Researcher: The target is Enhancer of rudimentary homolog from Naegleria, possibly one domain of it, and the binder is an antibody Fv. HC and LC mark its two chains, and each is numbered sequentially along the sequence shown.

Target sequence: MSKGHSILLVQFEKSAQSRTYFDYESVSEMADGVCKLFERSLKKINSSKSKVQYSVADLHDWIDRLTDITCLTFKDAAYIPHDRDWIKKTVYNHLKKTVEKANKSNNNNN

Starting design: VH: QVQLVQSGAEVKKPGASVKVSCKASGYTFINFDVSWVRQAPGQGIEWMGWIGPLLGTSNYAQKVQGRVTMTTDRSTSTAYMDLRSLRSDDTAVYYCARGRYNGVGSSSYDYGMDVWGQGTTVTVSS VL: DVVMTQSPLSLPVTLGQPASISCRSSQSNPWLRWYANYNWFQQRPGQSPRRLIYKVSNRASGVPDRFSGSGSGTDFTLKISRVEAEDVGFYYCMQHTLVSSTFGGGTKVEIK

A model of the two together, with the target as the first chain:
């Protein structure tokens, strides 16, 4: 297993049948995956619209309301478990970095 | 002290635009959404939308969708609400309020609106 | 789409007596009802709104303990155990569900 390989374990609803997992090649890809899961959930709820903008608080509210969420990251020949709060922080940093990159791209006008 | 100070009263004609400012002090501006509501004379409070300075994202109430733009200026810790194509039923007191915390460890169950501006009266008359 | 219905619209109360205001959400989707976050606001005459209750039953900072919130599902209540003269004004419930918010129509509390 490569360093940073991540397994995201999610239970979306009370029913155990809603348990699933996703695997990602890096923590960054896992963070993006969590955002995409949330965006898909928003789209299901608001089926009449093609885009729904959200704040970090909306995303964190959604993460906190999942029945269960855990991330395992590969480090030093083992998978290290991370809780909901770690996932919220990781996704926050991912979104912040993404906005910073977009802003720098827009400032390339000379 | 945490404070939101809004721009002064405006008198506008139908079809014009108004831009209300909301200057924040006493807290880290980028870490909180800014919400906007309005209250027509003798009426209840109507939610208009919010903007998040961190991501630059916003969401508007359907009644004003297409006519409103909410923005922020991080360098001055100021939020703006721009309402276009004004009509007489836009006459109201407009309030900004500090929204939800968006930093690390944000509370998922606290919508914010804990600190309010003093209000800005906008009158739309011919 | 969501309508927040407050009852009563006007509430004359005797000083020192209890008062109760009801709020009902029209949210029909059970999943969105689970995400709903319910709040109460006070607006005294000539003043900006002030947050009283958040997350159904949590008192905001500086709010006297005579104010309490309760409820579940789509039905929520604000109670004032002993009304004081300073409690005159309008009271609004608010529902937040994910990315949007809706205020109730308001209840006027006045001393009789």

How does the starting design sit?

Modeller: It lies across a mostly helical face of the target. HC L54 and L55 rest against target Y92, S55, V56 and L95, while W50 covers Y54 and S55. HC D33 hydrogen-bonds to S55, and T57 bonds to the backbone of Y54. In CDR-H3, R100 forms a salt bridge with target D58, N102 hydrogen-bonds to S55 and to the backbone of V56 and A57, and V104 sits on K89 and Y92. On the other side, LC W31 and L32 meet target I45, Y35 lies on W62 and R65, L98 touches L42, and V99 reaches V52 and Y54.

Researcher: How far can these descriptions be trusted?

Modeller: Both the structures and the binding changes come from a structure prediction model, which judges each variant's interface; nothing here is measured.

Researcher: Step 1 is HC Y109R, in CDR-H3. It swaps an aromatic side chain for a positively charged one. What happens?

Modeller: Predicted binding is improved, so the substitution joins the working design. Y109 has only a marginal contact with target D64, and R109 has no lasting contact at all. The contacts therefore don't explain the gain.

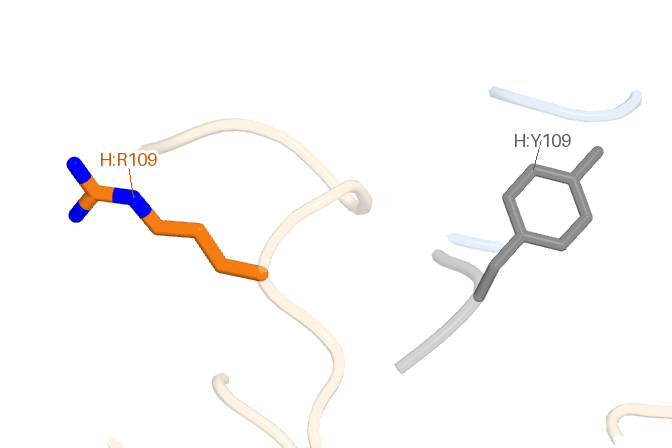
HC Y109R, with the old side chain in gray and the new one in orange; target residues are blue in these views, but none is close enough to be drawn here. Only one of the repeated predictions is pictured each time, with dashes for its possible hydrogen bonds; the text counts only contacts that most of the models share.

Researcher: Step 2 is HC Y101P, also in CDR-H3, between R100 and N102. Does the loop accept proline?

Modeller: The predicted effect is negative, and the working design keeps Y101. Both Y101 and P101 only graze target A57, so the direct contact hardly changes. The difference is next door: N102 loses its hydrogen bonds to S55 and to the backbone of V56 and A57. HC N31 gains one to Y92, which evidently doesn't compensate. Losing the tyrosine probably unsettles its neighbour.

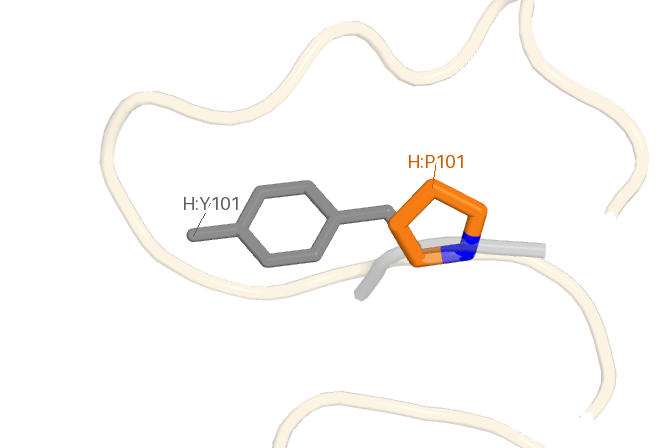
HC Y101P, with no target residue close enough to be drawn.

Researcher: Step 3 is HC S107E, further along CDR-H3. A small polar residue becomes a longer, negatively charged one. Does that help or hurt?

Modeller: Computed binding goes up, and E107 is carried forward. S107 brushes target D64 and K88, whereas E107 settles on neither. Glutamate could in principle attract K88, but no such contact appears, so the reason stays open.

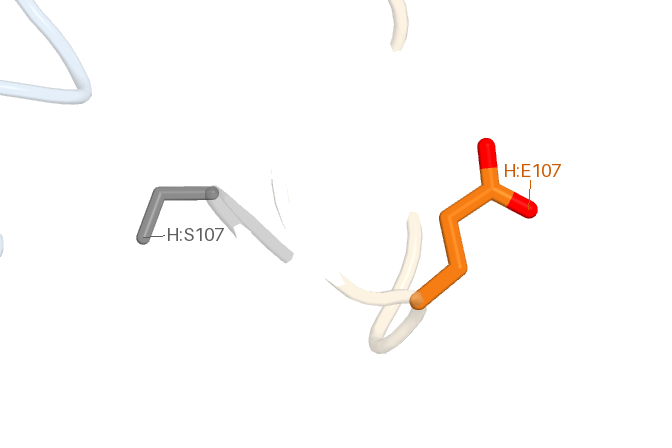
HC S107E, with no target residue close enough to be drawn.

Researcher: Step 4 combines HC R100Y + LC Y35R + LC A36G. One arginine leaves CDR-H3 while another enters CDR-L1. Is that an even trade?

Modeller: The combination is predicted to be severely damaging, and none of it is kept. HC R100 has a salt bridge to target D58, a hydrogen bond to S55 and contact with A57; Y100 retains only A57. LC R35 does make a new salt bridge to D58, but it gives up the contact Y35 has with W62 and R65. LC position 36 stays at the edge of R65 either way. HC L55 also loses V99, LC W31 loses S41, and L32 loses I45. Restoring one charge pair apparently doesn't offset these losses, though the step can't divide the blame among the three substitutions.

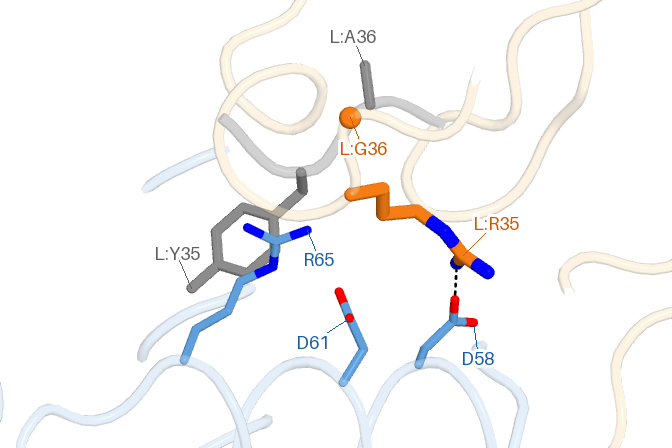
LC Y35R and A36G, near target D58, D61 and R65.

Researcher: Step 5 returns to the tyrosine of Step 2, now as HC Y101R. How does a long, charged side chain do there?

Modeller: Predicted binding is greatly reduced, so Y101 stays. R101, like Y101, only skims target A57. N102 again loses its hydrogen bonds to S55 and to the backbone of V56, and L55 no longer reaches V99. N31 picks up a bond to Y92, as it does with proline. Two very different replacements both disturb N102, which suggests that the tyrosine matters mainly by supporting the loop.

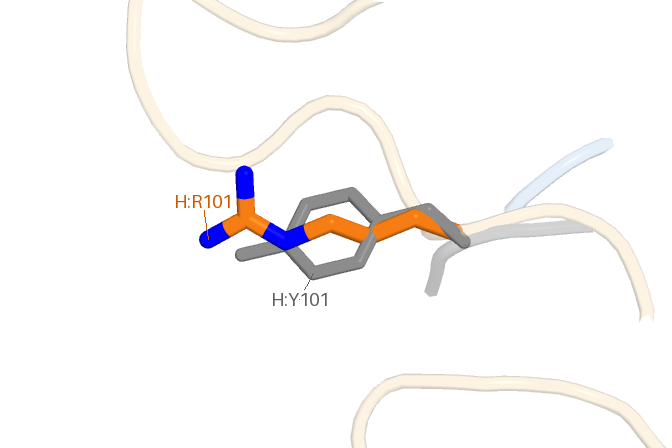
HC Y101R, with no target residue close enough to be drawn.

Researcher: Step 6 is HC Y111R + HC G112Y + LC W34R. Two changes are late in CDR-H3 and one is in CDR-L1. What is the verdict?

Modeller: The predicted effect is positive, and all three enter the working design. HC positions 111 and 112 have no lasting target contact before or after. LC W34 offers target R65 only a backbone hydrogen bond; R34 keeps that bond and adds a salt bridge to E13, a natural match of opposite charges. HC R100 also gains a salt bridge to D61 but drops its bond to S55, and LC L98 leaves L42. R34 is the likeliest contributor on contacts, but nothing here tests it apart from the other two.

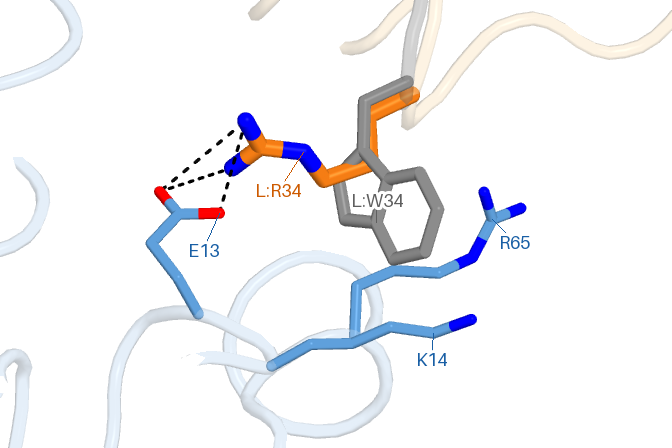
LC W34R, near target E13, K14 and R65.

Researcher: Step 7 is LC V56L, in CDR-L2, a slightly larger nonpolar side chain. Does it matter?

Modeller: Predicted binding is essentially unchanged, and V56 stays. Neither residue has a lasting contact with the target, which fits the flat result.

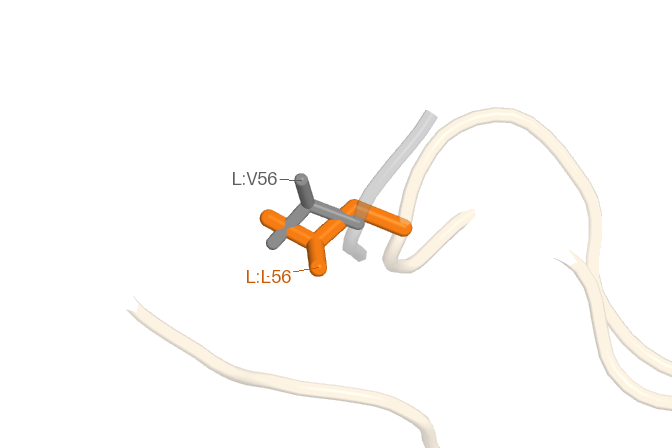
LC V56L, with no target residue close enough to be drawn.

Researcher: Step 8 is LC H96E, in CDR-L3. What does a negative charge do there?

Modeller: It is predicted to be tolerated, with no real gain, so H96 remains. H96 lightly touches target D58; E96 doesn't, as might be expected of two negative charges. Around it, LC W31 gains L42, and V99 exchanges its side-chain contact with D58 for a backbone hydrogen bond. HC L54 loses K96. These small shifts seem to balance out.

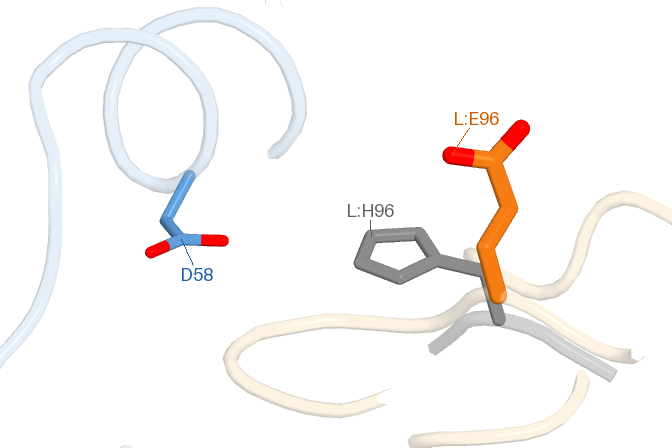
LC H96E, near target D58.

Researcher: Step 9 is HC L54A + HC L55I + HC G103Y. Two leucines in CDR-H2 change, along with a glycine in CDR-H3. How does the interface respond?

Modeller: Computed binding goes down sharply, and the working design is left as it was. Before the change, L54 lies on target Y92 and K96, L55 covers S55, V56, L95 and V99, and G103 just meets H60. The variant's predicted placement is too uncertain to read new contacts from. Alanine is much smaller than leucine and probably covers less of the surface, but the three effects can't be separated.

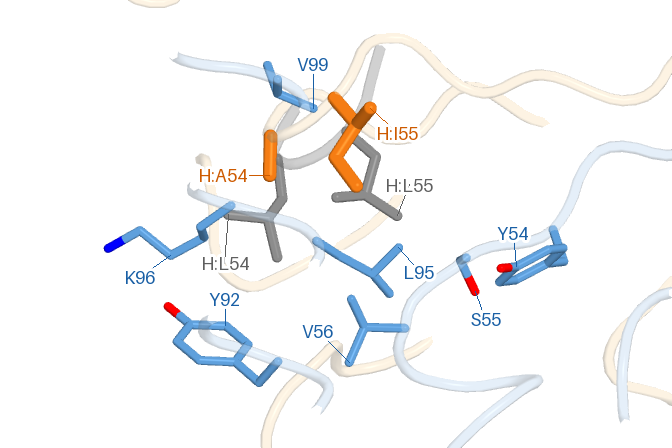
HC L54A and L55I, near target Y54, S55, V56, Y92, L95, K96 and V99.

Researcher: Step 10 is HC R100Y alone. What does this position do without other changes?

Modeller: The substitution is predicted to be highly damaging, so R100 stays. In the working design it forms salt bridges with target D58 and D61 and rests on A57. With Y100 the model no longer places the complex reliably. Tyrosine has no positive charge to offer the two aspartates, which is the likely reason. This step isolates R100 as important in its own right.

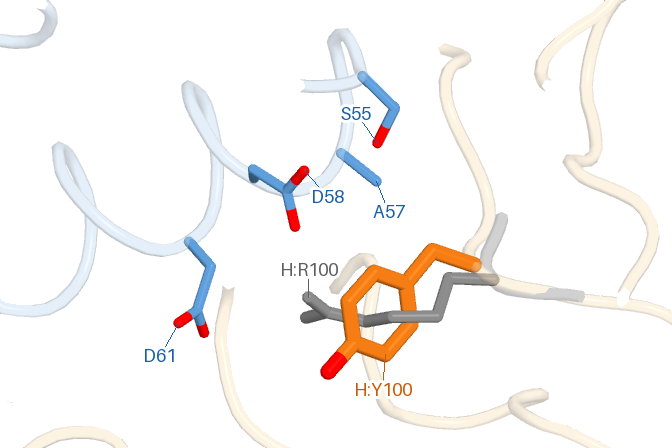
HC R100Y, near target S55, A57, D58 and D61.

Researcher: Step 11 is HC T57I + LC R34L + LC Y35F. All three make the side chain less polar. Does this face welcome that?

Modeller: Predicted binding is strongly reduced, and all three are dropped. HC I57 still touches target Q53 but loses T57's hydrogen bond to the backbone of Y54. LC L34 loses both the salt bridge to E13 and the backbone bond to R65. LC F35, by contrast, keeps Y35's contacts with D61, W62 and R65. HC L55 also loses S55, S58 its backbone bond to Q53, and LC V99 its contact with D58. The lost polar contacts at 57 and 34 are plausible causes, but their shares are unknown.

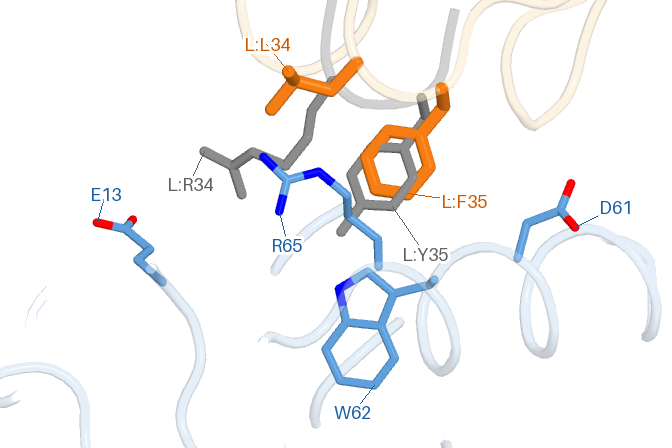
LC R34L and Y35F, near target E13, D61, W62 and R65.

Researcher: Step 12 is HC V104F, in CDR-H3. Does a larger aromatic side chain find more to hold?

Modeller: It does, yet predicted binding stays level, and V104 is retained. V104 lies against target K89 and Y92; F104 keeps both and adds H60. The extra contact seems to bring no net benefit.

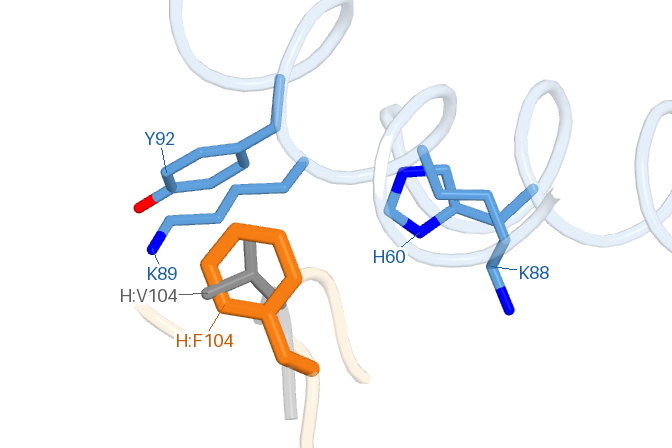
HC V104F, near target H60, K88, K89 and Y92.

Researcher: Step 13 joins HC N31D + LC V56L + LC H96E. Do they add up to something?

Modeller: No change is predicted overall, and the working design stands. HC D31 gains a hydrogen bond to target Y92, while LC L56 and E96 make no lasting contact. HC G103 gains a backbone bond to H60, V104 reaches K88 and S108 meets A57. Against that, R100 loses its salt bridge to D61, L55 loses V99 and V104 loses Y92. Gains and losses appear to cancel.

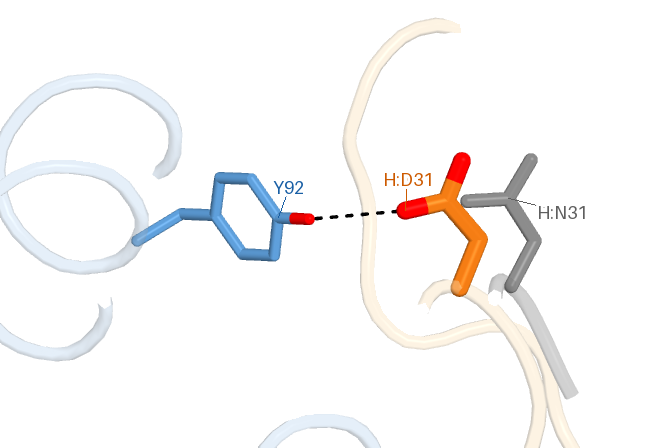
HC N31D, near target Y92.

Researcher: Step 14 is HC N31D by itself, in CDR-H1. What is its own effect?

Modeller: Predicted binding is again about level, so N31 stays. D31 comes only marginally close to target Y92, without the hydrogen bond seen in Step 13. That weak contact fits the lack of effect.

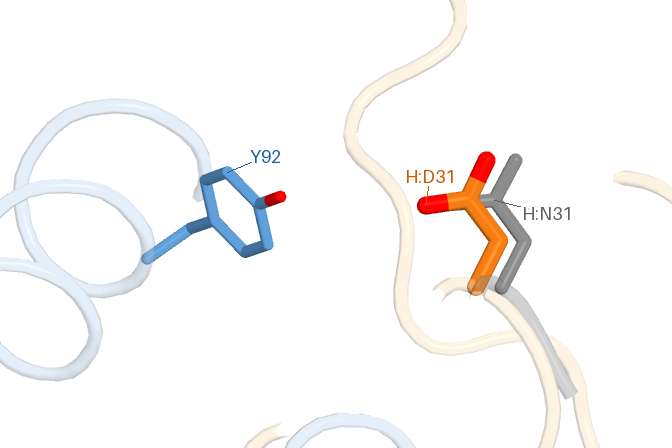
HC N31D on its own, near target Y92.

Researcher: Which design comes out on top?

Modeller: The one formed at Step 6, carrying HC S107E + Y109R + Y111R + G112Y and LC W34R. Its predicted binding is far better than that of the starting design, and its modelled interface is confident.

Final design: VH: QVQLVQSGAEVKKPGASVKVSCKASGYTFINFDVSWVRQAPGQGIEWMGWIGPLLGTSNYAQKVQGRVTMTTDRSTSTAYMDLRSLRSDDTAVYYCARGRYNGVGSESRDRYMDVWGQGTTVTVSS VL: DVVMTQSPLSLPVTLGQPASISCRSSQSNPWLRRYANYNWFQQRPGQSPRRLIYKVSNRASGVPDRFSGSGSGTDFTLKISRVEAEDVGFYYCMQHTLVSSTFGGGTKVEIK

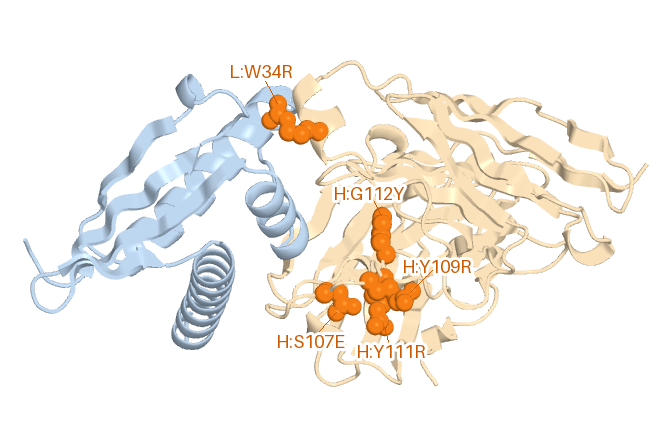
The whole final complex, with the target in pale blue, the binder in pale orange, and the side chains that differ from the start as orange spheres.

Researcher: So what does this target want from a binder?

Modeller: The predictions favor a positive charge at HC 100, facing target D58 and D61; tyrosine fails there even alone. They favor keeping tyrosine at HC 101, since proline and arginine both disrupt N102, whose polar side chain bonds to S55 and the nearby backbone. Bulky nonpolar residues at HC 54 and 55 suit the surface around V56, Y92, L95 and V99, though those leucines are tested only together with G103Y. At HC 104, valine and phenylalanine serve equally well.

On the light chain, arginine at 34 suits target E13, and an aromatic residue at 35 suits W62; both lessons rest on combined substitutions. Nonpolar W31, L32, L98 and V99 cover F38, L42 and I45, but they are untested, as are HC W50 and D33 beside S55. HC T57 is best left polar, with the same doubt about combined changes.

HC 31 and LC 56 and 96 leave room for the changes tried. The gains from HC Y109R and S107E are worth keeping, but the contacts offer no rule to copy. What to avoid is clearer: removing the charge at HC 100, replacing Y101, or trading away several polar contacts at once.